# Side-chain swaps in a minibinder against a palmitoyl-protein hydrolase

This site on a eumetazoan palmitoyl-protein hydrolase poses a mixed chemical problem. Largely nonpolar strands lie beside helices and loops bearing charged groups, and an 83-residue minibinder has to accommodate both.

The target sequence is: MALLHPVIVQATAKHTASLIFLHGLGDTGHGWSAGFEEIKMPHVKYICPNAPTNAVTLNHGFKMPSWFDIKSLQFSEEDEAGIKDSAVKIKAIIEEEIKNGIPSNRIVLGGFSQGGALALYTAFTMEKPLAGILALSSWLPLHQSFPQALKGNKDIPILQCHGTIDPVVNVTFGEMTATVLSKLCSNTSFRNTAD

The starting binder is: MKKPVTKKTFQKLKMKVAIVAMLGDRDDNLLEDLFDEYDLTDRQRRTLREIREFFERDHRNGPGSGDPNTFGFDIDEVMIPDN

Computed backbone of the complex, before any changes:
């Protein structure tokens, strides 16, 4: 985190809310920050952190930006240490916004693919309530550790979206995640783009 | 003077409305401004109102009242464009 500058879209009016968006495997914060420029609100700061460059098992060990390792397409073996370490870093970004005057319930946390998985894990393992979660083409990582690992955010709005051609996260995993989330949380939605 | 609405543009508008509602920002003019700015169909306008209602209301009662199949998000077609 400290070695990579986050891509920031600054608020253009009084900064009263923040959105943190976590890119997918092999990506950067640039594409997502550019996308938010088109739909941005003046009072919202958009923070698109850049994941560190790591060797990725599914990419034959080649290095690319990643929040945690992807070991299998079935997600049967997950990088627990990587997920937890990255969650600590994202919580630190959230705490810095709070320290700078943004209430936690004015912070939206979202992400795409592994970034969305990290967003879900981070939100559910922190106590301070967030405004909502954007879980795009993602899954709940370390799902067997729930509900025991759950510390908060089970009642906040969650937008769960999934494309049918996601090469990493099959829409069936999105539907399974929605089922788990509906049992853990009281206020979720799952949207797919089924043909 | 209304802007045309492509599939990509409509996906972005849906995301914007959802985010504003999640934040709890009371912007009574958001939808009116979007309806004045974009050449939206009646169905598209209805969809945006439904998204706002789903995410803006007190989330204690949330997911049961909206039809989860009606919003039509398509992540594969959502390209947040480079600027």
């Amino acid at each position: 985190m400290a070695l990579l500058h986050p891509v920031i879209v600054q608020a253009t009016a009084k900064h009263t809310a923040s959105l943190i968006f976590l890119h997918g495997l092999g990506d950067t914060g640039h594409g997502w920050s550019a996308g938010f420029e088109e739909i941005k609100m003046p009072h919202v700061k958009y923070i698109c952190p850049n994941a560190p460059t790591n060797a990725v098992t599914l990419n034959h060990g080649f290095k690319m930006p990643s929040w945690f390792d992807i070991k299998s397409l079935q997600f049967s073996e997950e990088d627990e240490a990587g997920i937890k370490d990255s969650a600590v870093k994202i919580k630190a970004i959230i705490e810095e916004e709070i320290k700078n005057g943004i209430p936690s319930n004015r912070i939206v946390l979202g992400g795409f693919s592994q970034g969305g998985a990290l967003a879900l894990y981070t939100a559910f393992t922190m106590e301070k309530p967030l405004a909502g979660i954007l879980a795009l083409s993602s899954w709940l990582p370390l799902h067997q550790s729930f509900p025991q690992a759950l510390k908060g955010n089970k009642d906040i709005p969650i937008l769960q979206c999934h494309g049918t051609i996601d090469p990493v996260v099959n829409v069936t995993f999105g539907e399974m995640t929605a089922t788990v989330l509906s049992k853990l949380c009281s206020n979720t939605s799952f949207r797919n783009t089924a043909d | 003077m209304k802007k045309p609405v492509t599939k990509k543009t409509f996906q972005k508008l849906k995301m914007k409305v959802a985010i504003v509602a999640m934040l709890g920002d009371r912007d009574d003019n958001l939808l009116e401004d979007l309806f004045d700015e974009y050449d939206l169909t009646d169905r598209q306008r209805r969809t945006l109102r439904e998204i706002r209602e789903f995410f803006e209301r007190d989330h204690r009662n949330g997911p049961g009242s909206g039809d989860p199949n009606t919003f039509g998000f398509d992540i594969d077609e959502v390209m947040i464009p480079d600027n």

All structures and binding effects described here are computed, not measured. Each design is compared with the current lead, initially the starting binder, and every swap is in the binder.

1. For Ala18 to Tyr with Phe73 to Glu, predicted binding is steady. Tyr18 rests on target Leu159, which alanine only grazes, while Glu73 gives up the ring's contacts with target Leu159 and Cys161. The pose shifts, and binder Phe55 also leaves Leu159. Gain and loss may offset each other, but neither swap is tested alone.

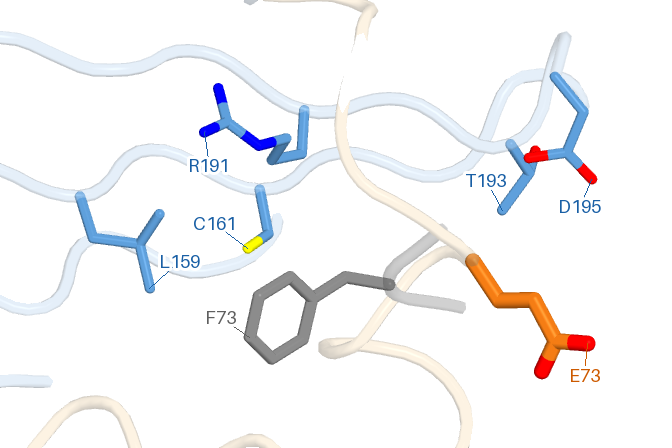
Phe73 to Glu, with the old side chain gray, the new one orange and target residues, including Leu159 and Cys161, blue. Here and below, any dashes link polar atoms that lie close in one sampled model; some don't hold up in repeat predictions, and the text doesn't count them.

2. Met15 to Trp is predicted to be neutral for binding. In the binder's first helix, methionine touches target Ile39, Leu134 and Leu159. In a shifted pose, the indole keeps Leu134 and trades the others for target Trp32, Phe36 and Leu136, apparently exchanging one nonpolar patch for another.

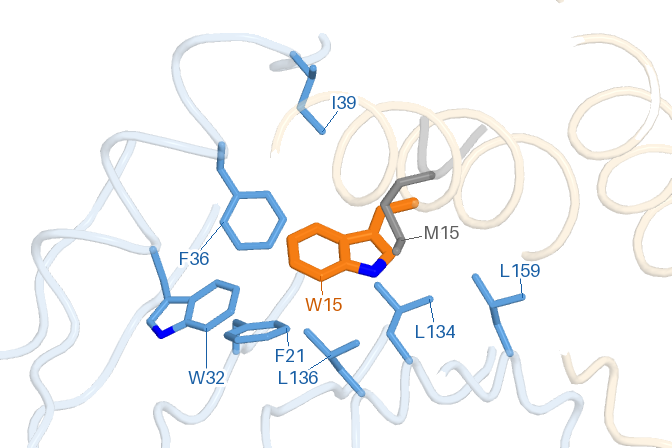
Met15 to Trp among target Trp32, Phe36, Ile39, Leu134 and Leu136.

3. His59 to Lys has no appreciable effect on modelled binding. Neither side chain makes lasting target contact from this spot in the third helix. Although the pose moves, the starting binder remains the current lead.

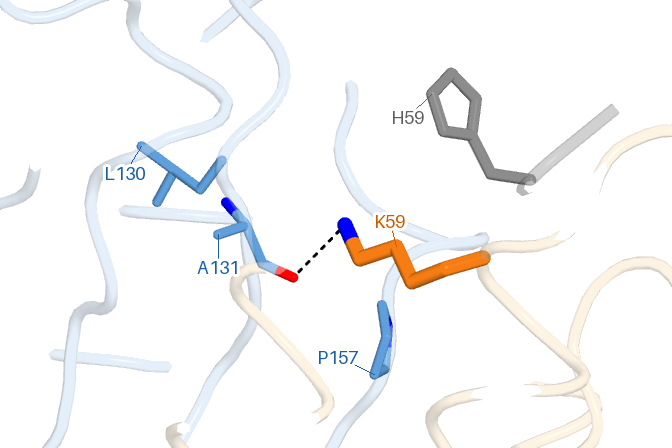
His59 to Lys, with the old binder laid onto the new pose, and target Leu130, Ala131 and Pro157.

4. For Lys12 to Leu, predicted binding is far higher. This first-helix lysine forms a salt bridge with target Glu38 and touches Ile39; leucine instead nestles against target Trp32, Gly35, Phe36 and Ile39. Covering that nonpolar face probably outweighs the lost ion pair. The binder also resettles, bringing its Lys8 to target Gly31 and Trp32, and its Lys14 to target Leu159. This becomes the current lead.

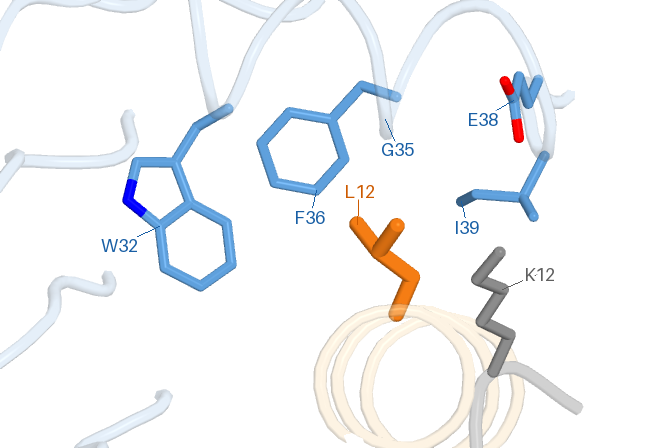
Lys12 to Leu beside target Trp32, Gly35, Phe36, Glu38 and Ile39.

5. Lys14 to Ala is predicted to benefit binding. Lysine, again in the first helix, lies against target Leu159 and Cys161, whereas alanine only brushes Leu159, which binder Phe73 now contacts. Removing a long, charged side chain from nonpolar surroundings plausibly relieves crowding or the cost of shedding water. The swap carries forward.

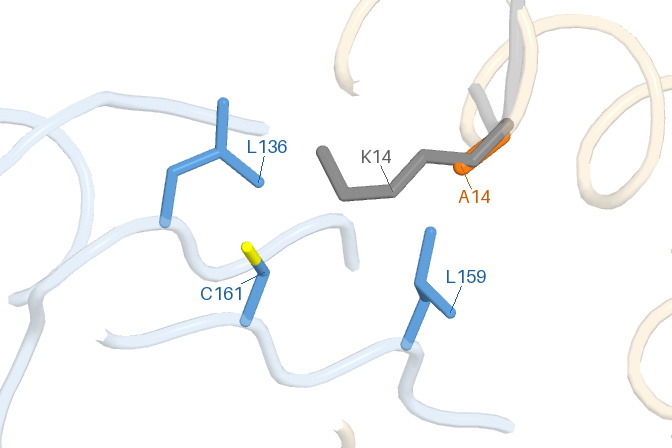
Lys14 to Ala with target Leu136, Leu159 and Cys161.

6. Lys7 to Tyr with Asp58 to Leu improves computed binding. Position 7 makes no stable target contact before or after. In the third helix, Leu58 reaches target Pro157, which aspartate does not engage. That nonpolar contact is a plausible explanation, but the gain belongs to the pair, and both join the current lead.

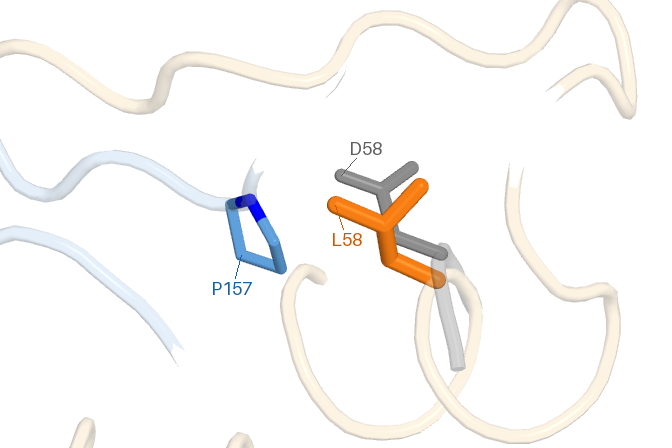
Asp58 to Leu with target Pro157.

7. For Lys16 to Gln, expected binding holds level. Both first-helix residues touch target Ile39 and Met41 and hydrogen-bond to the Ile39 backbone. Glutamine adds a hydrogen bond to target Tyr46, but binder Leu23 loses one to target Arg106, perhaps cancelling the benefit.

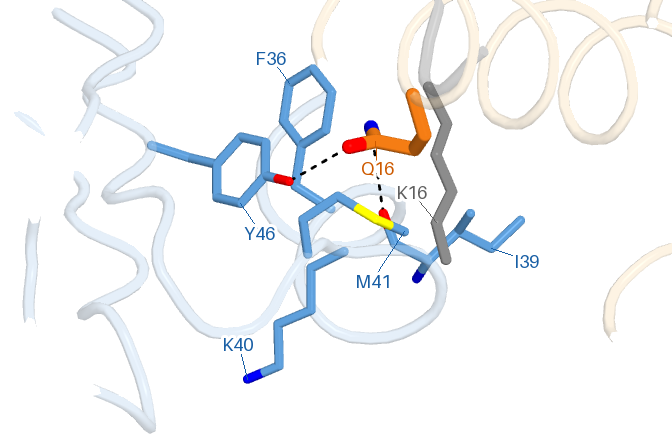
Lys16 to Gln near target Ile39, Met41 and Tyr46.

8. Pro68 to Ser is predicted to be neutral. Neither loop residue keeps contact with the target, and proline's rigidity appears dispensable here.

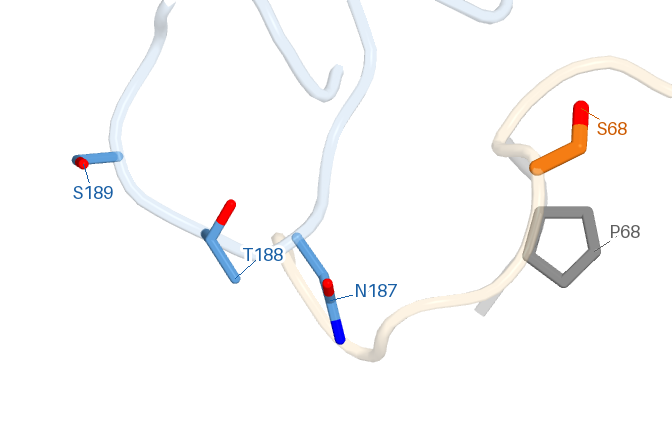
Pro68 to Ser with target Asn187, Thr188 and Ser189.

9. Phe71 to Ile leaves modelled binding about the same. This strand residue pairs with target Ile158 and Gln160 through backbone hydrogen bonds, which need no aromatic ring. Isoleucine keeps them and adds a contact with target Thr193, to no evident advantage.

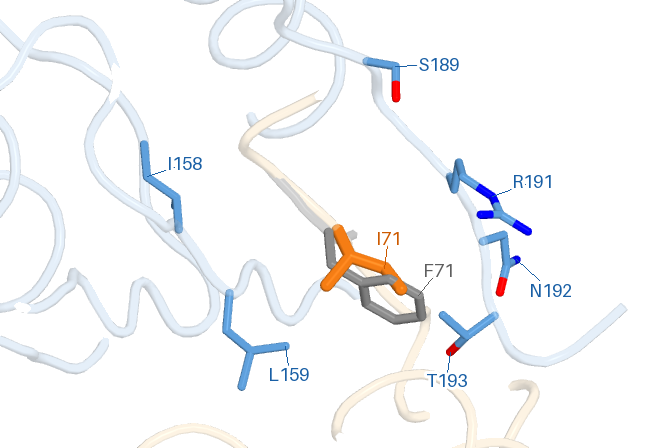
Phe71 to Ile near target Ile158, Leu159 and Thr193.

10. For Gly66 to His, predicted binding is essentially unchanged. The loop glycine has no stable target partner, and histidine merely skims target Asn187, probably burying too little surface to matter.

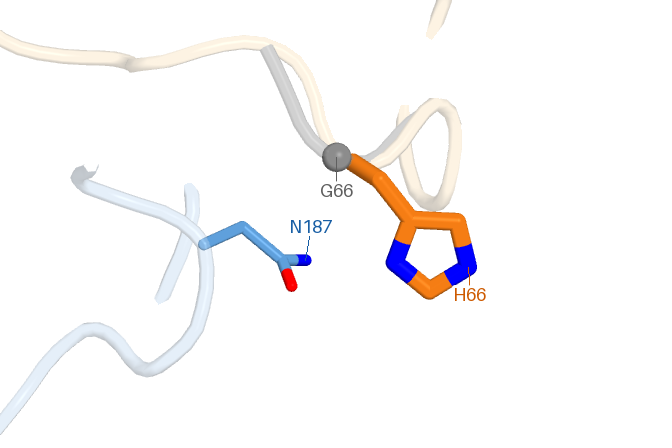
Gly66 to His with target Asn187.

11. Gly66 to Asp is computed to be neutral for binding. Unlike glycine, aspartate hydrogen-bonds through its backbone to target Asn187, but such a bond may simply replace one with water.

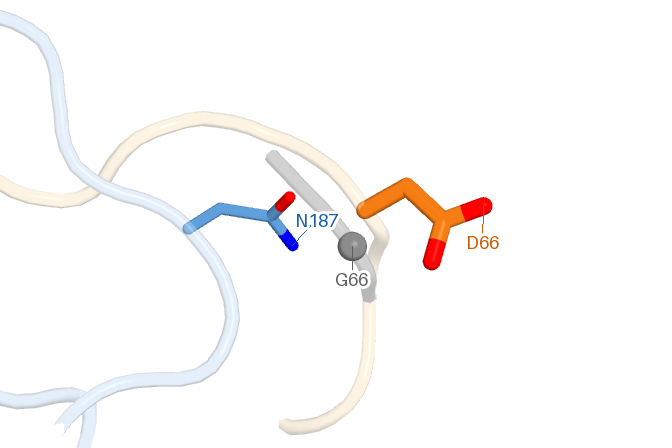
Gly66 to Asp with target Asn187.

12. Val20 to Arg with Phe71 to Leu makes no real difference to predicted binding. Arginine keeps valine's contact with target Met41, presumably through its aliphatic stem, and Leu71 preserves the strand pairing. Elsewhere, binder Ile19 gains target Leu19, while binder Asp25 loses its hydrogen bond to target His43.

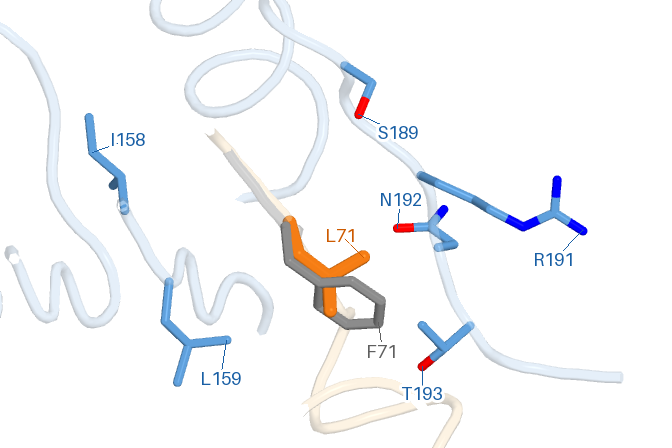
Phe71 to Leu near target Ile158, Leu159 and Arg191.

13. For Ala14 to Gly with Thr70 to Ile, modelled binding is steady. Glycine, like alanine, hardly reaches target Leu159. On the binder's strand, Ile70 keeps threonine's contact with target Ile158 and adds Leu181 and Thr188. Glycine's poor helix propensity could mask a packing gain, though the pair cannot establish that.

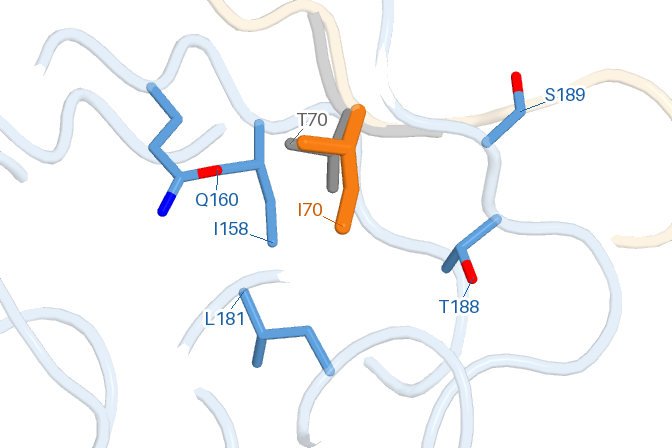
Thr70 to Ile with target Ile158, Leu181 and Thr188.

14. Pro68 to Val is expected to be neutral for binding. Valine lies along target Asn187, Thr188 and Ser189, where proline has no lasting contact. The added contacts do not explain the flat result.

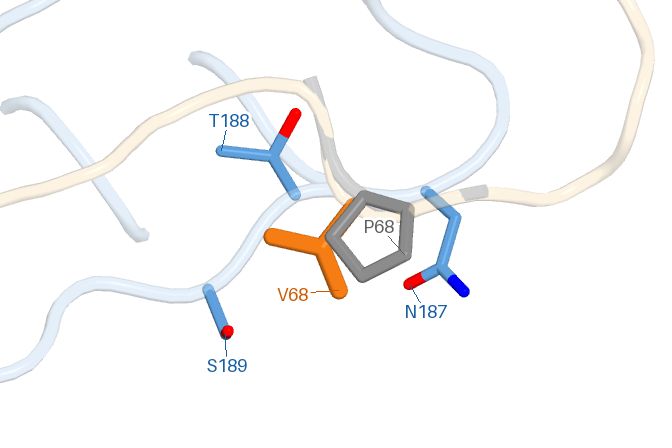
Pro68 to Val with target Asn187, Thr188 and Ser189.

15. Asp76 to Asn has little effect on predicted binding. In the fourth helix, aspartate sits against target Gly163, while the amide hydrogen-bonds to target Thr164. Binder Gly72 also gains a backbone bond with target Ser189, yet these polar additions seem to offer no net return.

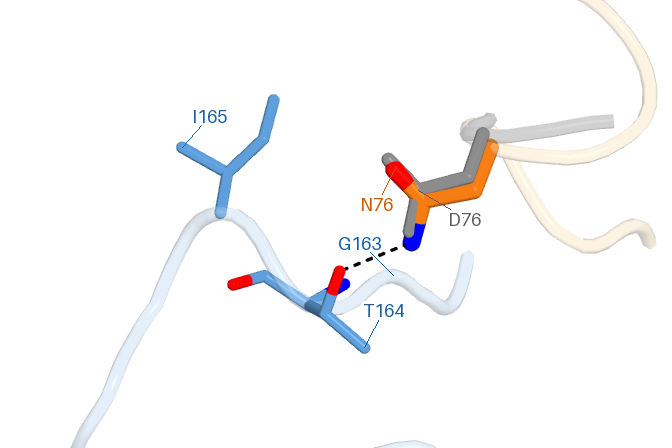
Asp76 to Asn beside target Gly163, Thr164 and Ile165.

16. For Leu23 to His with Phe71 to Tyr, computed binding stays level. At the end of the first helix, histidine trades target Ala17 for Val108 and, like leucine, touches and hydrogen-bonds to target Arg106. Tyr71 retains the backbone pairing, so both positions apparently keep their roles.

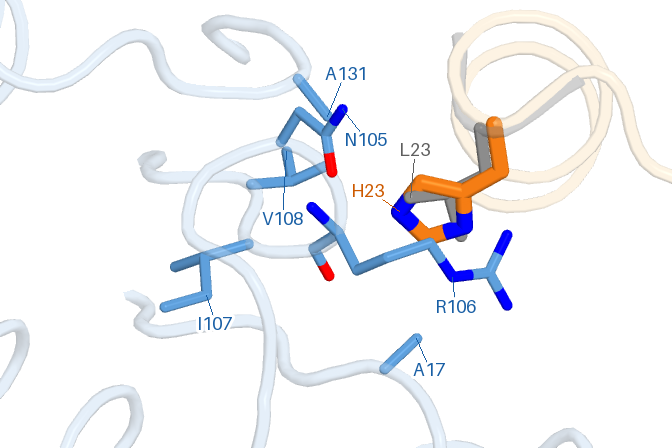
Leu23 to His among target Ala17, Arg106 and Val108.

17. Phe71 to Leu with Ile75 to Met is predicted to be neutral. Leu71 again keeps the strand pairing. Methionine exchanges isoleucine's packing against target Cys161 and Gly163 for His162 while preserving the backbone bond to His162. The conserved backbone bonds may explain the tolerance.

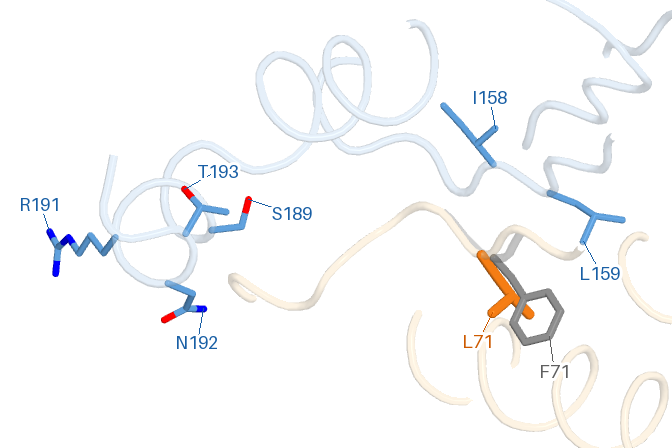
Phe71 to Leu with target Ile158, Leu159 and Thr193.

The best overall is design 6, carrying Lys7 to Tyr, Lys12 to Leu, Lys14 to Ala and Asp58 to Leu. Its predicted binding is far better than the starting binder's, and its interface is modelled with confidence.

Its sequence is: MKKPVTYKTFQLLAMKVAIVAMLGDRDDNLLEDLFDEYDLTDRQRRTLREIREFFERLHRNGPGSGDPNTFGFDIDEVMIPDN

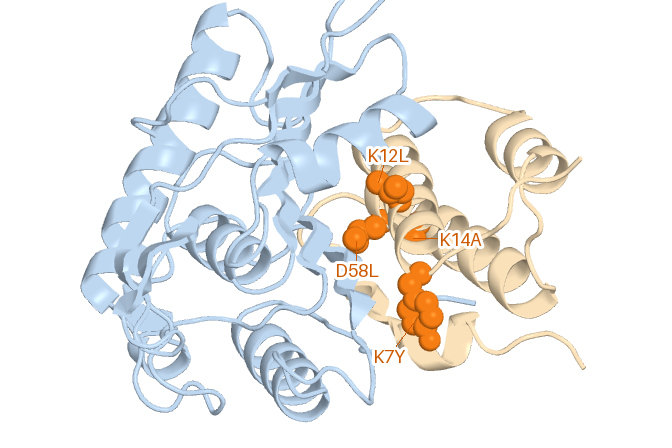
The whole final complex, target pale blue and binder pale orange, with side chains that differ from the start as orange spheres.

The predictions favor a binder that lays a nonpolar helix face across this site. Binder Leu12 and Met15 cover target Trp32 and Phe36, while binder Ile19 and Met22 continue over target Leu134. The clearest preferences are leucine over lysine at binder position 12 and a small, uncharged residue at 14. From the third helix, Ile51, Phe55 and Leu58 cover the target stretch from Pro157 to Leu159, although Leu58 is tested only alongside Tyr7.

Polar contacts frame this core. Binder Asp25 meets target His43 and Arg106, and the backbones of binder residues 69, 71, 73 and 75 pair along target Ile158, Gln160 and His162. Position 71 keeps that pairing with either aromatic or branched aliphatic side chains, and extra contacts from binder positions 66, 68 and 76 bring no predicted gain. What the predictions suggest avoiding is lysine where the first helix meets nonpolar target surface, at positions 12 and 14, even when it offers a salt bridge.